# Designing a minibinder for a Methylococcaceae acylphosphatase

The target, acylphosphatase from Methylococcaceae: MNTIHIIVSGRVQGVYFRAHTKKQAIKQGITGFVSNKKDGSVEIVACANQQSLDSFVSWCNKGPLLAKVSNVLVNDHSITESFTQFEIR

The starting minibinder: MSKKEELKKALDDSLEVIEDFKEAIKKGEVHEDLDELEREAERDLEELEEIFEKMKKDKDGDEEYIEKLEILIEKQKEAISLLRELIKKKKQ

Computed backbone of the complex, before any changes:
């Protein structure tokens, strides 16, 4: 189990990006959250096995219909908090 | 090659997500800023309508894509109407 921090940049706020992210995360057994940042990017914290995280990051590079993803920045994230579900914040 | 299949899946996913969103609005289970969501939804509608017009002009356009896009536009208009009603309800 790993936790990663993802910043998705581009035309990504709106287009139901957060709702699509939650749907994708639940499908892949990912816990954590997604939220809009003030700078126009989308922040995601995702916890799962590495195979699930790799697949999820691949999806982030595509995004939903109308999204125009310009960059996906991924870092390992040390978190003491555990997540039991995936939330929109 | 796989672009056509990717577009069909993206349309199907969007149809599902927008129906879930409409149900959430009806149940009062929307957690995001309603004014921001309404502005985003209006912008999205404009872009969907632009894409729809371009696809109708494309001689080689796929009628199934055009039909699903038209349905998505209708559902987006419904979602905006629901959001506006909810916002109005909160103003007193």
């Amino acid at each position: 189990m790993n936790t990663i921090h993802i910043i998705v940049s581009g035309r990504v706020q709106g287009v139901y990006f957060r709702a699509h992210t939650k749907k994708q995360a639940i499908k892949q057994g990912i816990t954590g959250f997604v939220s809009n940042k003030k700078d126009g990017s989308v922040e995601i914290v995702a916890c799962a096995n590495q195979q699930s995280l790799d697949s999820f990051v691949s999806w982030c590079n595509k995004g939903p219909l109308l999204a125009k993803v310009s960059n996906v920045l991924v870092n390992d994230h040390s978190i003491t908090e555990s997540f039991t579900q995936f939330e929109i914040r | 090659m796989s672009k056509k299949e990717e577009l069909k899946k993206a349309l199907d996913d969007s149809l599902e997500v927008i129906e879930d969103f409409k149900e959430a609005i009806k149940k009062g289970e929307v957690h995001e800023d309603l004014d921001e969501l309404e502005r985003e939804a209006e912008r999205d509608l404009e872009e969907l309508e632009e894409i729809f017009e371009k696809m109708k002009k494309d001689k080689d356009g796929d009628e199934e894509y055009i039909e699903k896009l038209e349905i998505l536009i209708e559902k987006q208009k419904e979602a905006i109407s629901l959001l506006r009603e909810l916002i109005k309800k909160k103003k007193q």

Nothing here was measured: all structures and binding effects are computed predictions.

## Around the target's Gly14 and Tyr16

The starting sequence serves as the working design, the baseline for comparison. The first mutant carries Val17→Tyr, Glu32→Arg, Leu37→Phe and Ala79→Tyr. The binder's Val17 packs against the target's Tyr16 and His20, and Glu32 against its Ile88, while Leu37 and Ala79 only graze its Arg18 and Tyr16, respectively. Is the mutant a stronger or weaker binder?

Far weaker, the prediction says, and no reliable docked structure emerges. The added bulk may crowd the interface, but no single substitution can be blamed.

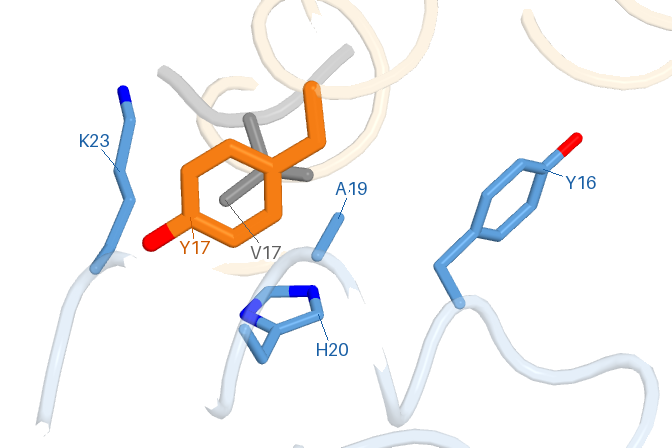
Val17→Tyr beside target Tyr16, Ala19, His20 and Lys23, with the old side chain gray, the new one orange and target residues blue. Throughout, dashed lines are the polar contacts of just the one model drawn; the text counts only contacts that most of the models share.

Next come Asp13→Pro, Glu36→Tyr, Glu40→Tyr and Leu72→Ile. The binder's Glu40 rests on the target's Gly14; the others merely brush its His20 (Asp13), Gln13 and Asn36 (Glu36), and Leu65 (Leu72). Do these changes improve binding?

No, predicted binding falls sharply, and the binder's placement is uncertain. Proline could disrupt helix 1, or a tyrosine could be too large beside the target's Gly14.

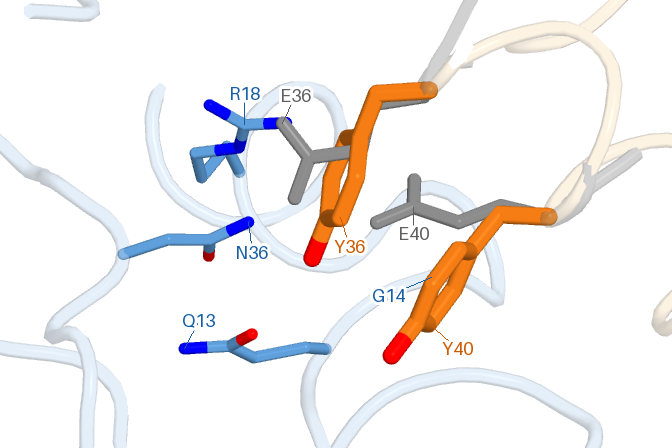
Glu40→Tyr and Glu36→Tyr, laid onto the earlier design's pose, near target Gln13, Gly14, Arg18 and Asn36.

Now take Ile18→Leu, Glu40→Ser, Leu48→Phe and Leu72→Phe. The binder's Ile18, Glu40 and Leu48 pack against the target's Tyr16, Gly14 and Leu66, respectively, and Leu72 skims its Leu65. Does the binder bind better with this set?

No, it is predicted to bind worse. Leu18 and Phe48 keep their partners, but Ser40 hardly reaches the target's Gly14, and Phe72 just grazes its Tyr16. The target's Leu66 trades the binder's Glu47 for Ile51. Looser packing at position 40 may contribute.

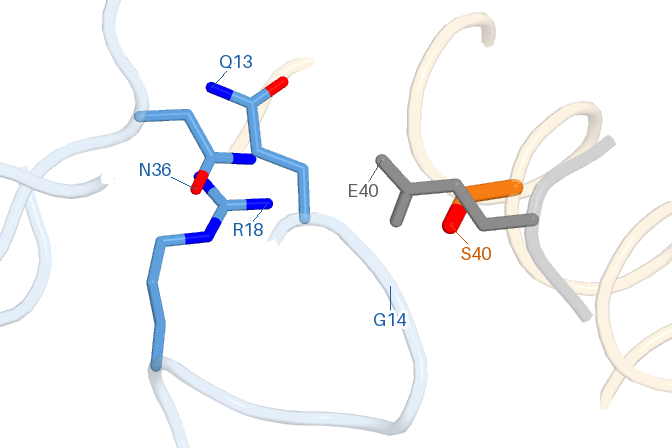
Glu40→Ser near target Gln13, Gly14, Arg18 and Asn36.

Phe21→Ile and Glu40→Asp shrink the binder side chains lying against the target's Tyr16 and Gly14, respectively. Is this mutant stronger or weaker than the working design?

Stronger, by prediction, so it becomes the working design. Ile21 touches the target's Ala19 as well as Tyr16, and Asp40 stays on Gly14. The binder's Val17 shifts from the target's Tyr16 to Ala19, Glu16 moves its salt bridge from Lys23 to Lys27, and Glu32 now meets Arg18. The smaller pair may let the helices settle more closely, though their separate effects are unknown.

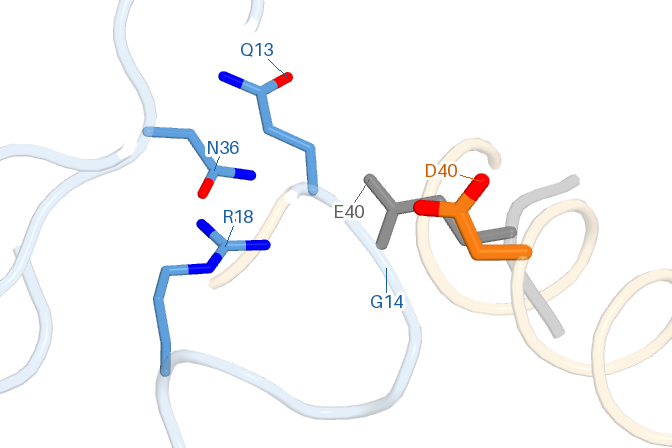
Glu40→Asp near target Gln13, Gly14, Arg18 and Asn36.

Consider Arg43→Tyr with Ala79→Ser. The binder's Arg43 sits near a like charge, the target's Arg11, and Ala79 lightly touches its Tyr16. Does this pair raise binding?

No, computed binding drops steeply, with no trustworthy arrangement of the complex. Removing an apparent repulsion is not enough. Arginine may suit the neighboring target backbone, or serine may unsettle helix 3.

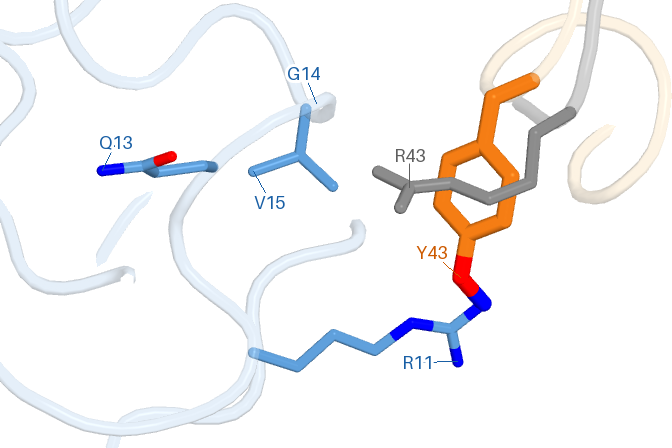
Arg43→Tyr beside target Arg11, Gln13, Gly14 and Val15.

## Near the target's Arg11 and Lys62

This mutant combines Ala10→Lys, Asp13→Gln, Asp44→Asn and Glu74→Val. The binder's Ala10 packs on the target's Leu65, and Asp13 grazes its His20 and Lys27. Asp44 forms a salt bridge with the target's Arg11, hydrogen-bonds to the Val15 backbone and touches Val15 and Leu66. Glu74 has no lasting contact. Is binding better with these substitutions?

Yes, it is predicted to be better, and all four are carried forward. Lys10 keeps the target's Leu65, packs on Lys62 and hydrogen-bonds to the Lys62 backbone. Gln13 hydrogen-bonds to the target's Trp59. Asn44 gives up the salt bridge but bonds to the target's Gly14 backbone and stays on Leu66, while Val74 makes no steady contact. The new hydrogen bonds plausibly outweigh the losses, but the credit belongs to the group.

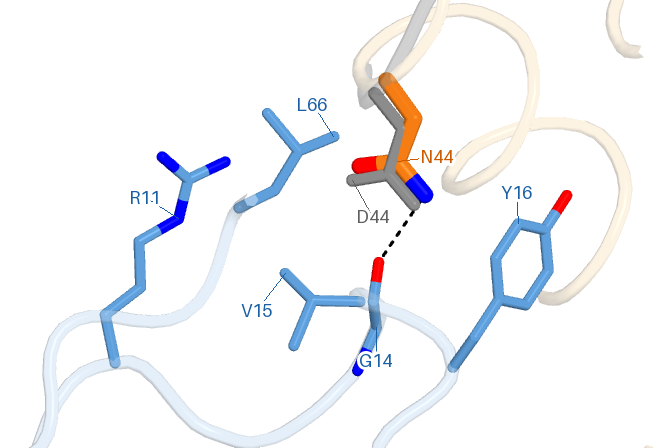
Asp44→Asn among target Arg11, Gly14, Val15, Tyr16 and Leu66.

Glu47→Val replaces the binder's remaining salt-bridge partner for the target's Arg11. Stronger or weaker?

Far weaker in the prediction. Val47 packs on the target's Leu66 but cannot pair with Arg11, and the binder's Glu6 and Lys10 lose their packing on its Lys62. Because this substitution stands alone, it is good evidence that the acid matters, probably by balancing the target's Arg11 next to the binder's own Arg43.

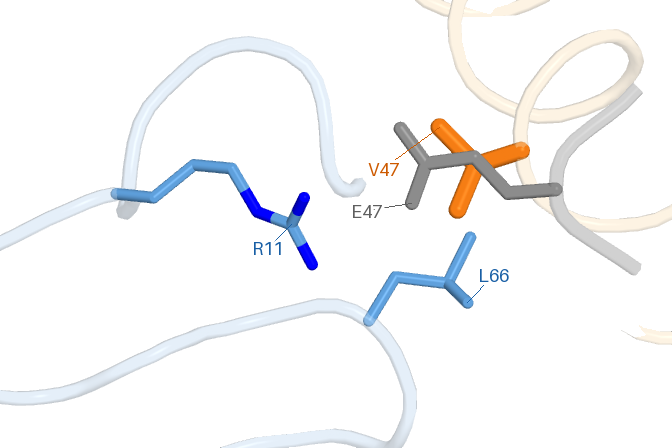
Glu47→Val beside target Arg11 and Leu66.

Now try Gln13→Met, Val17→Ser, Leu37→Trp and Leu48→Val. The binder's Gln13 bonds to the target's Trp59, Val17 nestles against its Ala19, His20 and Lys23, and Leu48 meets its Leu66. Leu37 has no steady partner. Do these help?

No, modelled binding is much worse. Met13 leaves the target's Trp59 for His20, Lys62 and Gly63, and Ser17 retains only His20, now with a hydrogen bond. Val48 still reaches the target's Leu66, Trp37 finds no partner, and the binder's Glu6 lets go of Lys62. Lost nonpolar packing at position 17 is one possible cause.

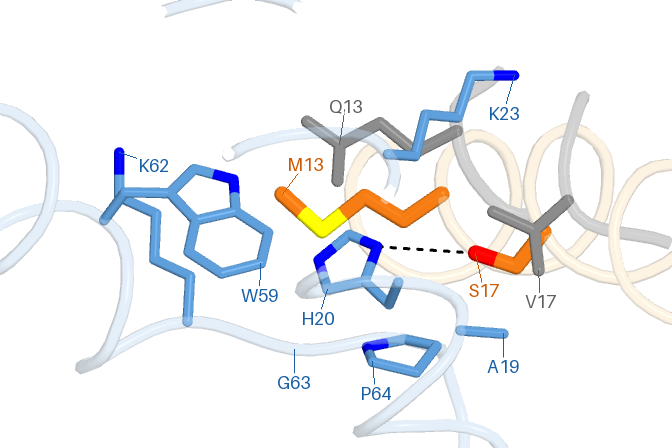
Gln13→Met and Val17→Ser near target Ala19, His20, Lys23, Trp59, Lys62 and Gly63.

## Helix 3 and the nonpolar contacts

Arg84→Lys alters a helix 3 residue that has no regular contact with the target. Does the binder bind better with it?

No, the prediction is about the same, and the working design stands. Lys84 keeps the charge and likewise stays clear of the target.

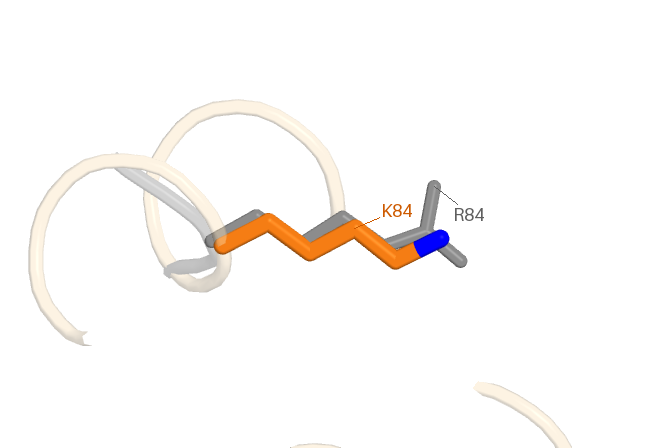
Arg84→Lys, with no target residue close enough to draw.

Leu48→Met changes a binder residue that packs on the target's Leu66. Is this mutant stronger or weaker?

Neither: it is computed to be on par, and leucine stays. Met48 preserves the contact, although the binder's Glu6 loses its salt bridge to the target's Lys62. A flexible nonpolar chain of similar size apparently does the same job.

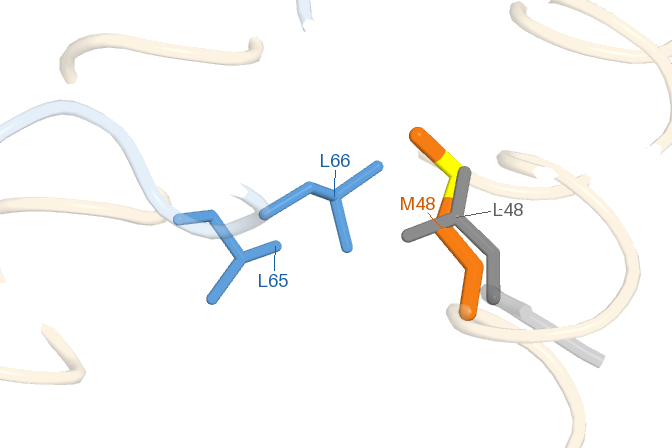
Leu48→Met beside target Leu65 and Leu66.

Ile21→Asp puts an acid where the binder packs against the target's Tyr16 and Ala19. Does binding go up?

No, it is expected to go down. Asp21 touches and hydrogen-bonds to the target's Tyr16 but loses Ala19, and the binder's Gln13 no longer bonds to Trp59. The new bond probably cannot repay the cost of shielding a charge from water where phenylalanine and isoleucine both fit.

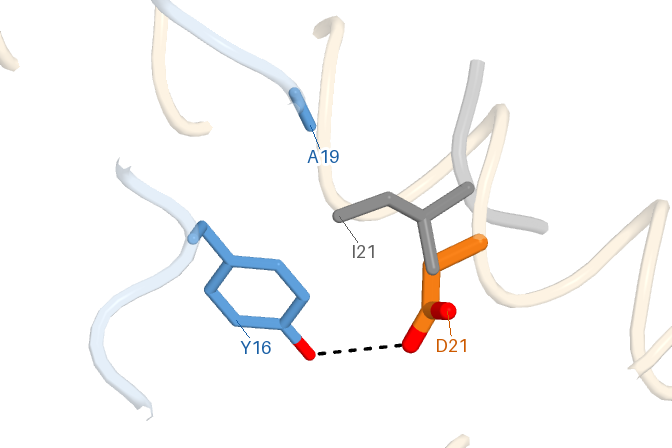
Ile21→Asp beside target Tyr16 and Ala19.

## The charged rim and its surroundings

Take Glu6→Asp with Gln13→Arg. The binder's Glu6 packs and forms a salt bridge with the target's Lys62, and Gln13 bonds to its Trp59. Is binding better with this pair?

No, it is predicted to be far worse. Asp6 has no steady contact, Arg13 lies against the target's His20 instead of Trp59, and the binder's Lys10 loses its hold on Lys62. Aspartate may be too short, and arginine may be unwelcome near the target's lysines.

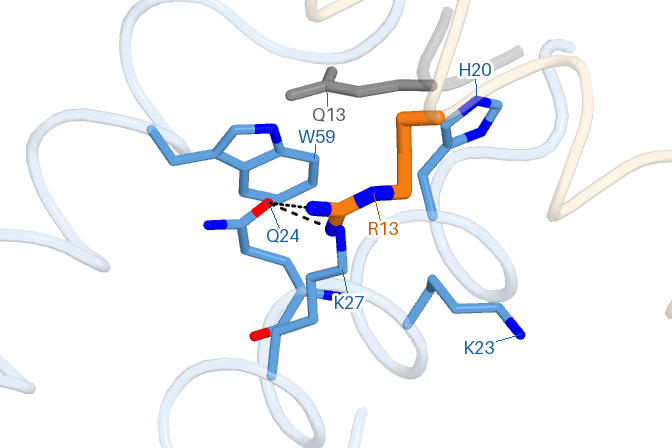
Gln13→Arg near target His20, Lys23, Gln24, Lys27 and Trp59.

Another mutant carries Glu16→Lys, Glu32→Asp, Leu37→Phe and Asn44→Ser. The binder's Glu16 and Glu32 pair with the target's Lys27 and Arg18, respectively. Asn44 bonds to the target's Gly14 backbone and touches Leu66, while Leu37 has no lasting contact. Stronger or weaker?

Weaker, according to the prediction. Asp32 keeps its salt bridge and Phe37 gains the target's Tyr16, but Lys16 only packs on its Lys23, and Ser44 scarcely reaches Gly14 or Leu66. The binder's Gln13 also releases the target's Trp59. The lost polar contacts likely outweigh the added packing.

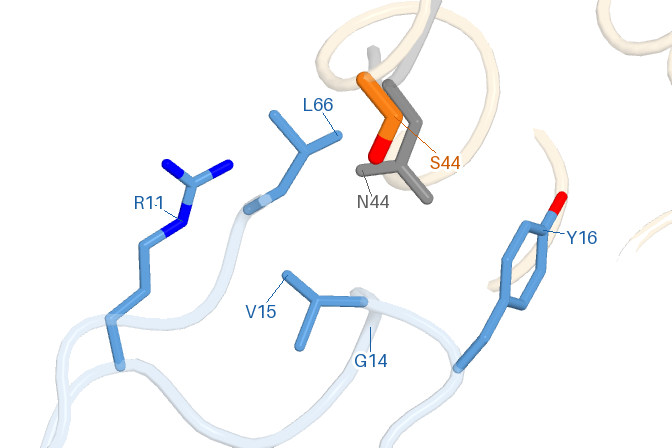
Asn44→Ser among target Arg11, Gly14, Val15, Tyr16 and Leu66.

Consider Glu6→Met, Glu32→Phe, Arg43→Lys and Leu48→Lys. The binder's two glutamates pair with the target's Lys62 and Arg18, Arg43 lies near its Arg11, and Leu48 packs on its Leu66. Do these improve binding?

No, predicted binding falls a long way, and no dependable complex is found. Removing the acids and placing a charge against the target's Leu66 could each contribute.

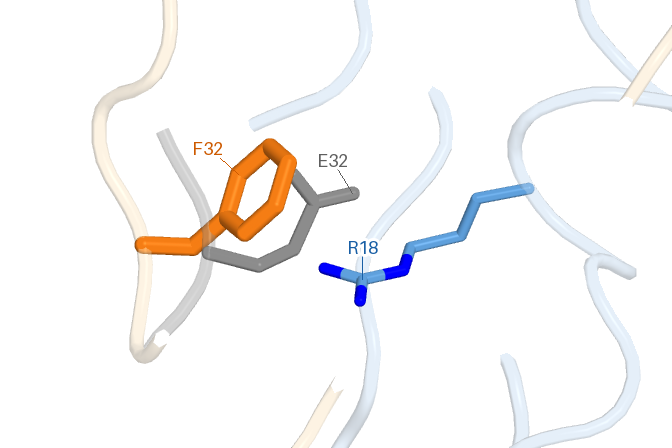
Glu32→Phe, laid onto the earlier design's pose, beside target Arg18.

Glu6→Arg reverses the charge facing the target's Lys62, and Val17→Asn alters the residue packed against its Ala19, His20 and Lys23. Does the binder do better with both?

No, far worse by prediction. Arg6 makes no steady contact, and Asn17 keeps only the target's His20, adding a hydrogen bond. The binder's Gln13 loses the target's Trp59, and Ile21 loses Ala19. Charge repulsion and poorer packing are both plausible causes.

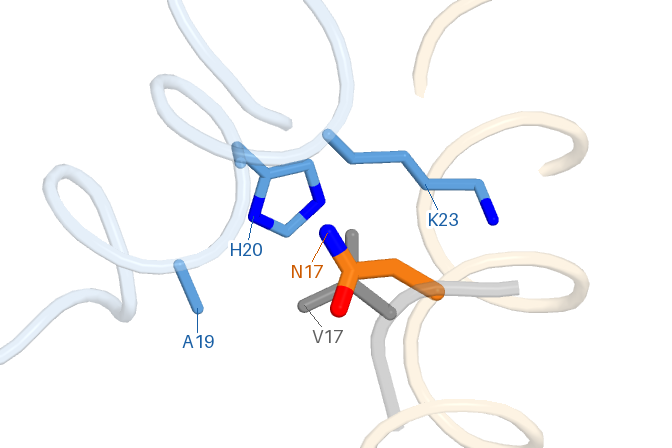
Val17→Asn beside target Ala19, His20 and Lys23.

Tyr65→Ala trims a helix 3 residue with no consistent target contact. Is the mutant stronger or weaker?

Stronger in the prediction, so it becomes the working design. Ala65 makes no steady contact either, and the binder's Lys10 stops packing on the target's Lys62, so the contacts do not explain the gain.

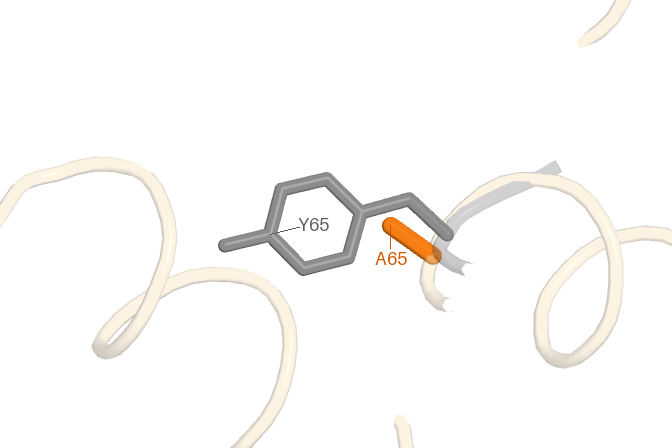
Tyr65→Ala, with no target residue close enough to draw.

## What the target wants from a binder

The best design carries Ala10→Lys, Asp13→Gln, Phe21→Ile, Glu40→Asp, Asp44→Asn, Tyr65→Ala and Glu74→Val. It is predicted to bind far better than the start, with a confidently modelled interface.

Its sequence: MSKKEELKKKLDQSLEVIEDIKEAIKKGEVHEDLDELERDAERNLEELEEIFEKMKKDKDGDEEAIEKLEILIVKQKEAISLLRELIKKKKQ

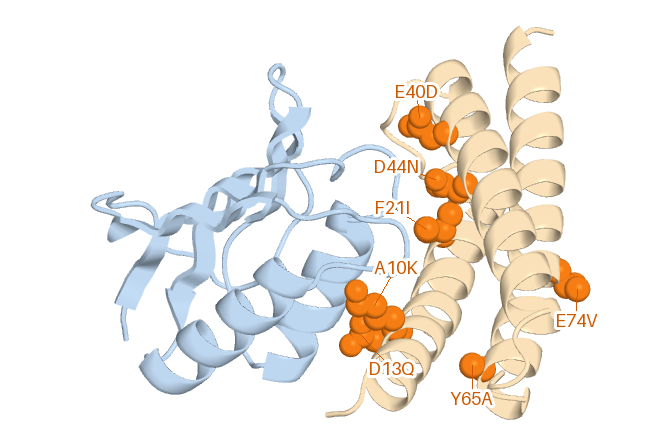
The final complex, with the target pale blue, the binder pale orange and side chains that differ from the start as orange spheres.

The predictions favor compact nonpolar side chains at binder positions 17, 18 and 21, against the target's Tyr16, Ala19 and His20, with the binder's Gln76 hydrogen-bonding to Tyr16. Leucine or methionine at position 48 suits the target's Leu66. The binder's Asp40 packs on the target's Gly14, while its Arg43, Asn44 and Lys10 hydrogen-bond to target backbone at Gly14 and Lys62.

Around these, the predictions favor acids facing the target's positive charges: the binder's Glu47 with Arg11, Glu6 with Lys62, Glu16 with Lys27, Asp20 with Lys23 and Glu32 with Arg18. They most clearly disfavor replacing Glu47 with valine or putting aspartate at position 21. On weaker evidence, from combined substitutions, they also disfavor bulky or polar residues at 17, tyrosine or serine at 40, a charge at 48, and replacing Glu6, Gln13 or Arg43.